A proline in a short loop, flanked by a leucine and a valine, marks the site considered here on an iron (metal) dependent repressor of the DtxR family from Eubacteriales. Helices and strands supply the rest of the surface, and the binder is a nanobody of 122 residues. All structures and binding effects described here are computed, not measured.

The target sequence is: MHSNESAEDYLEAILVLGTKLPVVRSVDVSNELGYKKSSVSIAMKNLREKKYITMTDAGYIYLTEEGKKIAESVYERHQFFTNILQELGVSKEIASKDACRIEHVISQESFEAIKNHFKK

The starting nanobody is: QVQLVESGGGVVQAGGSLRLSCAASGSTISDGVMAWYRQAPGNVRRLVAAIGVGVGITNYEDSVRGRFTISRDNAENTVSLQMNSLKPEDTAIYYCNVRYYSEKDGSIKQSWGQGTQVTVSS

Residues are numbered sequentially along each chain, not by an antibody scheme. In the starting model, binder residues V33 in CDR1 and A50, I57 and N59 in CDR2 gather around target P22. Binder G32 forms a backbone hydrogen bond with target T19. From CDR3, R99 hydrogen-bonds to the backbone of target G18 and L21, while Y101 and I108 lie against helical residues of the target. Each trial mutates the current lead and is compared with it.

The predicted outcome of I108F, the first trial, is a large gain in binding. The original CDR3 isoleucine rests on target L15, T19 and Y75. Phenylalanine keeps these partners and also reaches target V16, while binder framework residue L47 comes to lie against target Y60. The broader ring probably covers this mostly nonpolar helical patch more completely. I108F becomes the current lead.

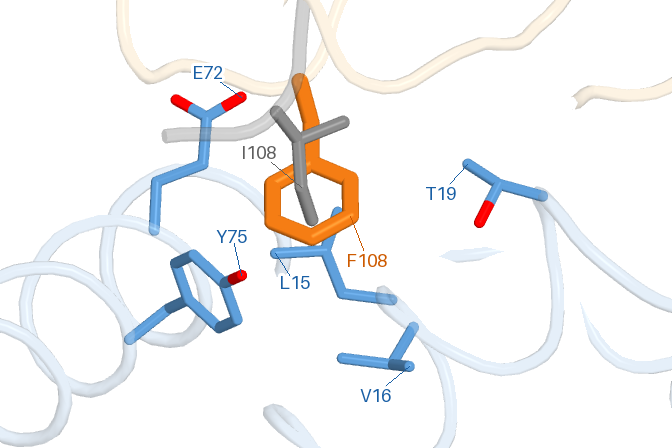
I108F beside target L15, V16, T19, E72 and Y75, with the old side chain in gray, the new one in orange and the target residues in blue. Each close-up shows one of several predicted models, with close polar atoms joined by dashes; some don't hold up in repeat predictions, and the text doesn't count them.

When it comes to Y101W, predicted binding gets much worse. The CDR3 tyrosine lies against target Y75, but with tryptophan in its place the binder has no reliably modelled position on the target. The larger double ring may not fit, although so uncertain a model cannot establish a clash. Y101 is retained.

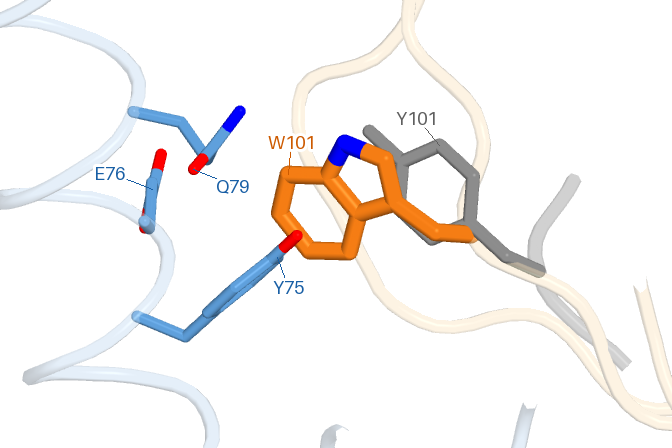
Y101W with target Y75, E76 and Q79.

For Y101S, the computed effect on binding is strongly unfavorable. Again the complex cannot be modelled with confidence. Serine is too small to replace a ring against target Y75, so the two substitutions together suggest that this position needs a side chain close to tyrosine in size and shape. The lead is unchanged.

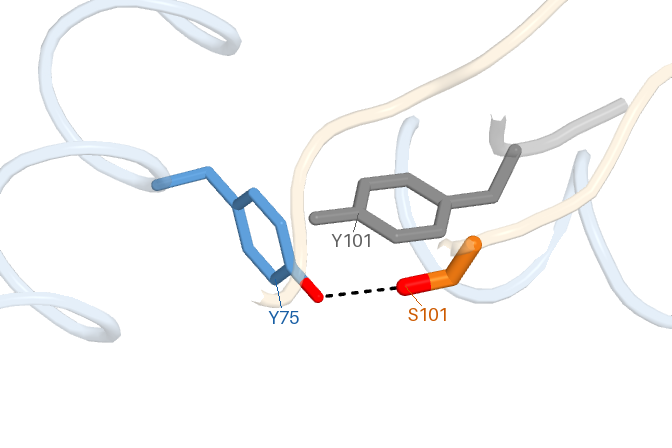
Y101S with target Y75.

With S107K, the modelled complex stays about as strong as before. Although this CDR3 position adjoins binder F108, neither serine nor lysine makes a lasting contact with the target. The added positive charge apparently finds no partner, and the mutation is not kept.

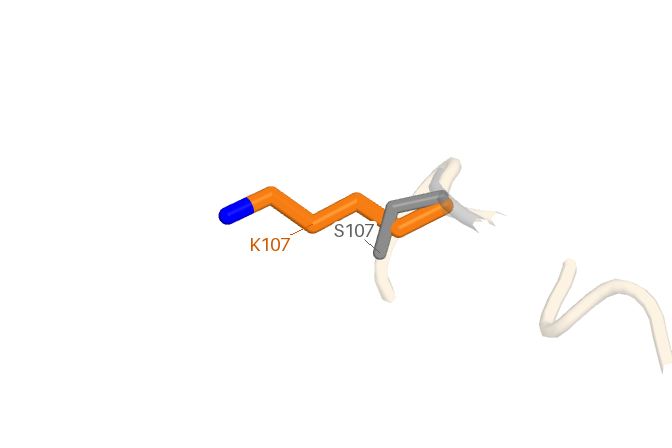
S107K, with no target residue near enough to be drawn.

Introducing G106A+Q110D is predicted to raise binding. Both positions are in CDR3. Residue 106 stays clear of the target as glycine or alanine, whereas residue 110 goes from a glutamine that only grazes target K68 to an aspartate that forms a salt bridge with it. This charge pairing is the visible explanation, but alanine could also help by restricting the loop, and neither mutation is tested alone. Both enter the current lead.

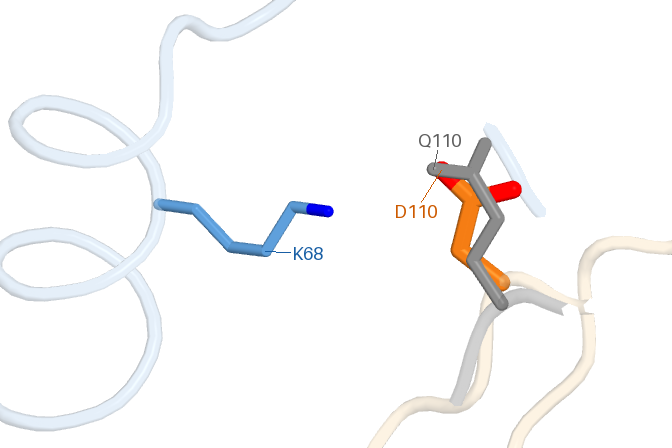
Q110D with target K68.

The binder bearing G32N is expected to engage the target far less tightly than the current lead does. The backbone hydrogen bond from this CDR1 glycine to target T19 disappears, leaving asparagine in only marginal contact. Other contacts shift as well: binder V33 leaves target P22, binder L47 leaves target Y60, and binder F108 leaves target V16. New contacts from binder V53 to target K20 and from binder A106 to target E76 do not compensate. Glycine probably permits a close approach or a backbone shape that asparagine disturbs, and it stays.

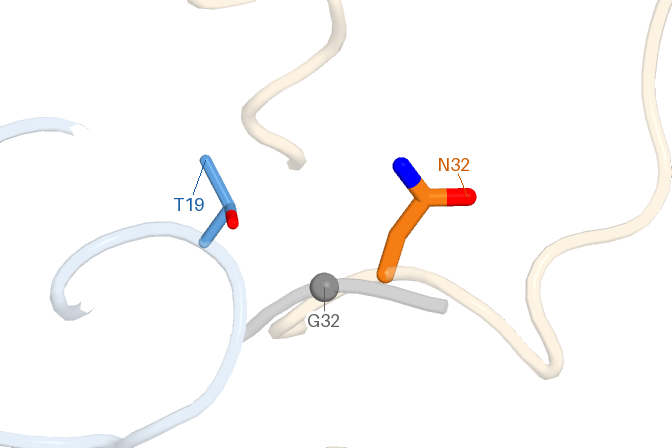
G32N with target T19.

The outcome of I51Y is a gain in predicted binding. This CDR2 position makes only glancing contact with target P22, whether it holds isoleucine or tyrosine, so the contacts do not explain the result. An indirect effect on the neighboring binder residues is possible. I51Y is carried forward.

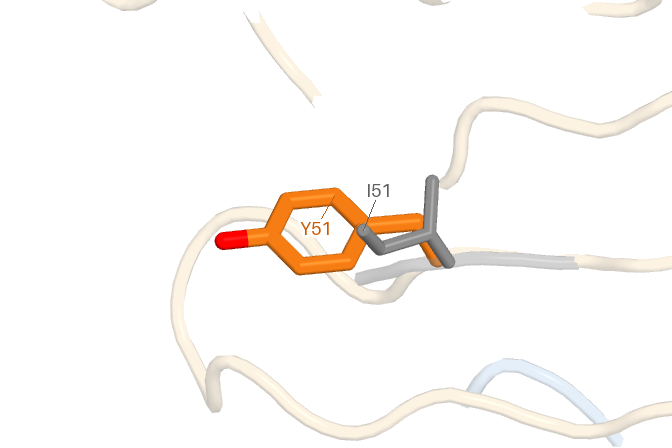
I51Y, with no target residue close enough to appear.

Turning to S107K+F108V, modelled binding gets worse. The lysine again has no steady partner. Valine still touches target L15, T19 and Y75 but falls short of V16, and the lead's hydrogen bond from binder framework residue Y37 to target Y62 is lost. Binder Y101 gains packing and a hydrogen bond with target Q79, without making up the difference. Since S107K alone had little effect earlier, the smaller side chain at 108 is the likelier cause. The pair is set aside.

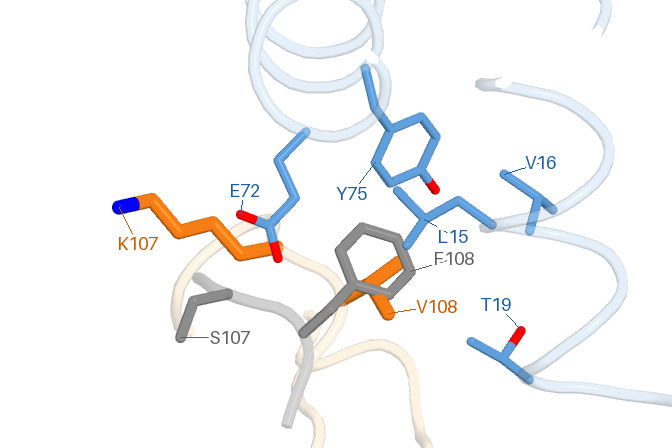
S107K+F108V with target L15, V16, T19, E72 and Y75.

For I57L+S107K, the predicted effect on binding is essentially nil. Leucine in CDR2 rests on target P22 as isoleucine does, and the lysine remains away from the interface. The proline appears to accept either branching pattern in a nonpolar side chain of this size. The current lead stands.

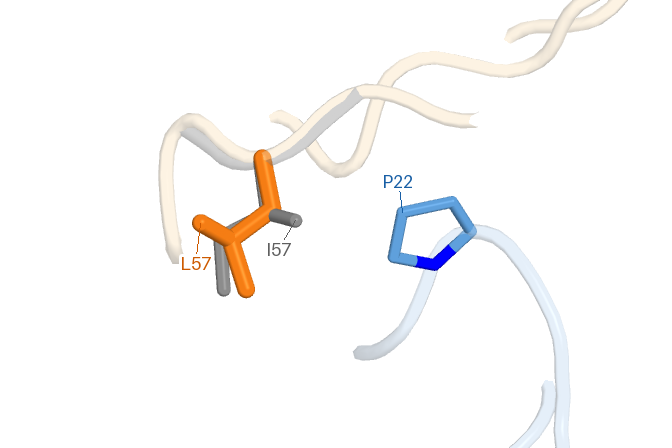
I57L+S107K with target P22.

With I57L alone, the computed strength of the complex is likewise little changed. Leucine preserves the contact with target P22, although binder N59 no longer packs against that proline. This result makes it unlikely that the previous trial concealed two opposing effects. I57 is kept.

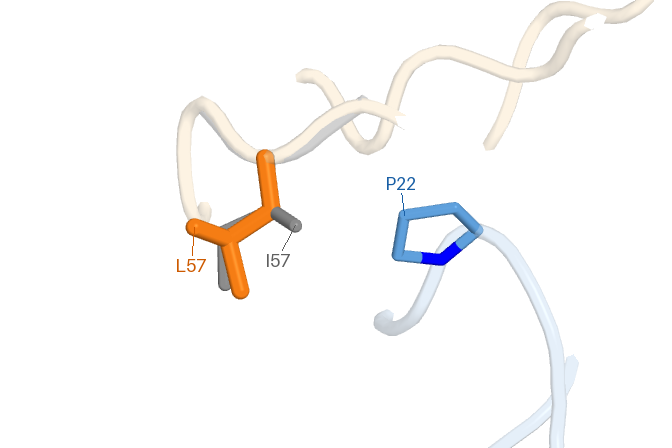
I57L with target P22.

Introducing I57L+F108V is expected to lower binding. Position 57 still meets target P22, but valine at 108 again gives up target V16. As before, the hydrogen bond from binder Y37 to target Y62 disappears and one from binder Y101 to target Q79 appears. Because I57L is neutral by itself, the evidence points to F108V. Neither is adopted.

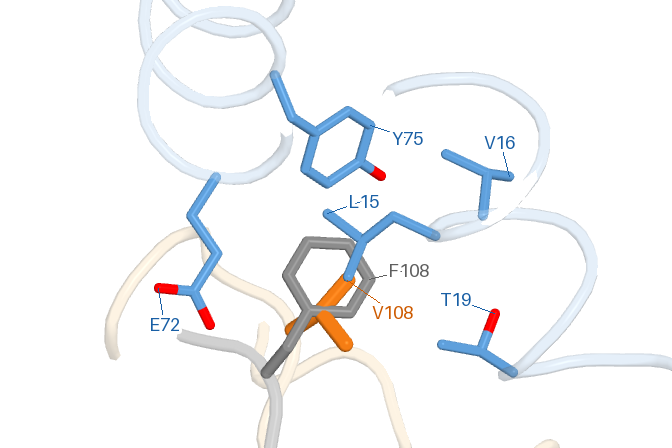
F108V with target L15, V16, T19, E72 and Y75.

The binder bearing only F108V is predicted to hold the target less tightly than the current lead does. The same contacts with target V16 and Y62 are lost, despite added packing of binder R99 on target G18 and the hydrogen bond from binder Y101 to target Q79. This trial isolates the mutation and shows that it suffices for the modelled loss. Valine touches the same target residues as the original isoleucine, which supports the inference that phenylalanine is favored for its greater reach and surface. F108 remains.

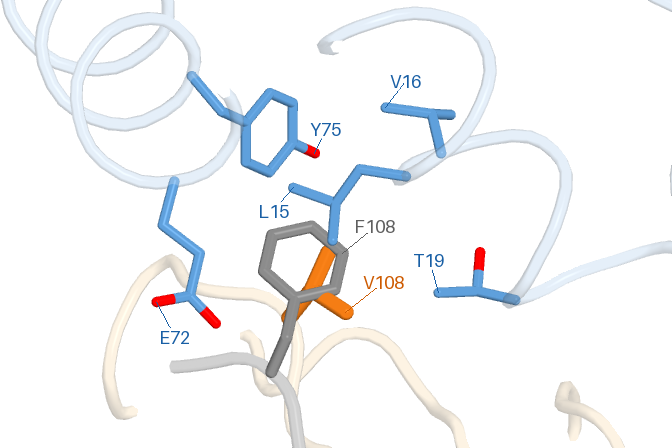
The single mutation F108V with target L15, V16, T19, E72 and Y75.

The outcome of Y101F is no real change in predicted binding. Phenylalanine lacks the tyrosine hydroxyl but keeps the ring against target Y75. Set beside the tryptophan and serine results, this suggests that a single six-membered aromatic ring is what matters and that the hydroxyl is dispensable. The lead keeps its tyrosine.

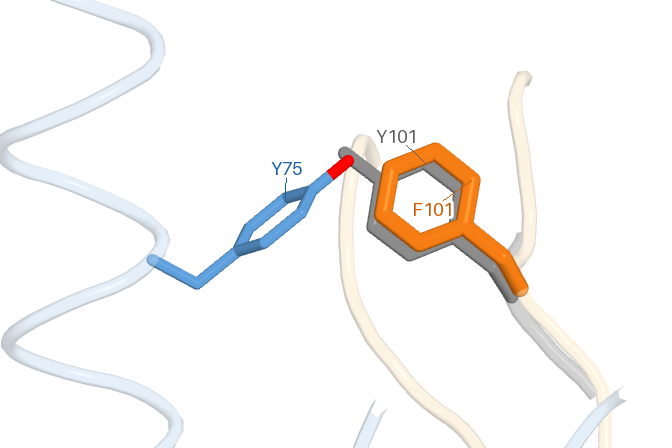
Y101F with target Y75.

As for Y51I+D105E, computed binding gets worse. Position 51 returns to isoleucine and still only skims target P22, while CDR3 position 105 has no stable target contact with either acidic side chain. The backbone hydrogen bond from binder G32 to target T19, which has lapsed in the current lead, even returns, so the contacts do not account for the loss. Undoing the favorable I51Y is a plausible cause, though a contribution from D105E cannot be excluded. Both mutations are discarded.

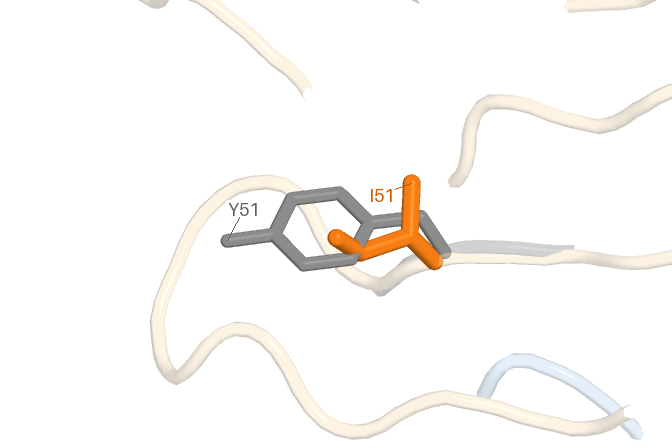
Y51I, with no target residue near enough to be shown.

For S107K, now made alone on the current lead, the predicted effect on binding is negligible. As in the earlier background, neither serine nor lysine settles against the target, and S107 is retained.

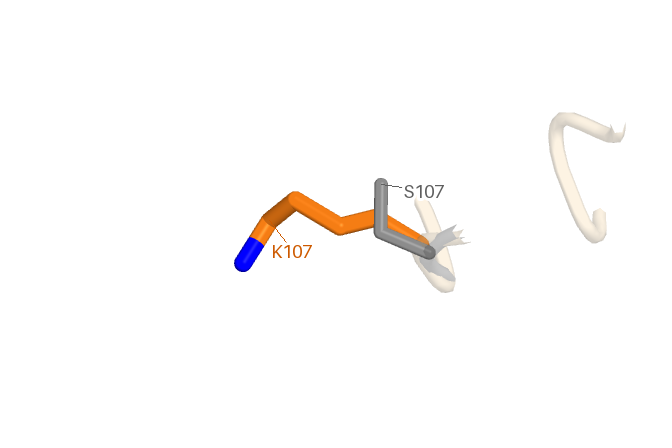
S107K in the current lead, with no target residue close enough to be drawn.

The best design overall is therefore I51Y+G106A+I108F+Q110D. It is predicted to bind far better than the starting nanobody, and its interface is modelled with confidence.

Its sequence is: QVQLVESGGGVVQAGGSLRLSCAASGSTISDGVMAWYRQAPGNVRRLVAAYGVGVGITNYEDSVRGRFTISRDNAENTVSLQMNSLKPEDTAIYYCNVRYYSEKDASFKDSWGQGTQVTVSS

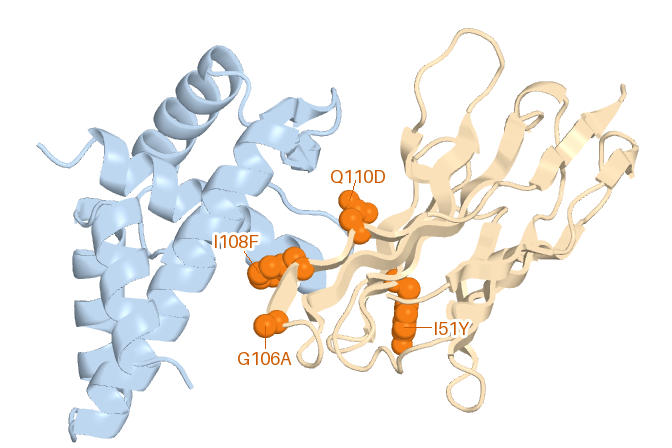
The whole final complex, with the target in pale blue, the binder in pale orange and the side chains that differ from the start as orange spheres.

For this target, the predictions favor aromatic rings at two CDR3 positions of the binder. Position 108 does best with phenylalanine, which spans target L15, V16, T19 and Y75, and less well with isoleucine or valine. Position 101 calls for tyrosine or phenylalanine against target Y75, with tryptophan and serine to be avoided. Around the target's proline loop, the model places small or aliphatic side chains: binder V33 on target T19, K20 and L21, and binder A50 and I57 on target P22, with leucine serving equally at 57.

The final interface also includes binder R99 hydrogen-bonded to the backbone of target G18, binder N59 against target P22, V23 and Y60, and binder framework residues Y37 and L47 on target Y62 and Y60, respectively. These binder positions are not varied, so their preferences remain open.

The predictions further favor glycine over asparagine at binder position 32 and tyrosine over isoleucine at 51, the latter for no evident reason in the contacts. Binder A106 and D110 are favored as a pair, although the salt bridge to target K68 is not among the steady contacts of the final model. Lysine at binder position 107 offers no predicted benefit, and an extra hydrogen bond to target Q79 does not repay the loss of the ring at 108.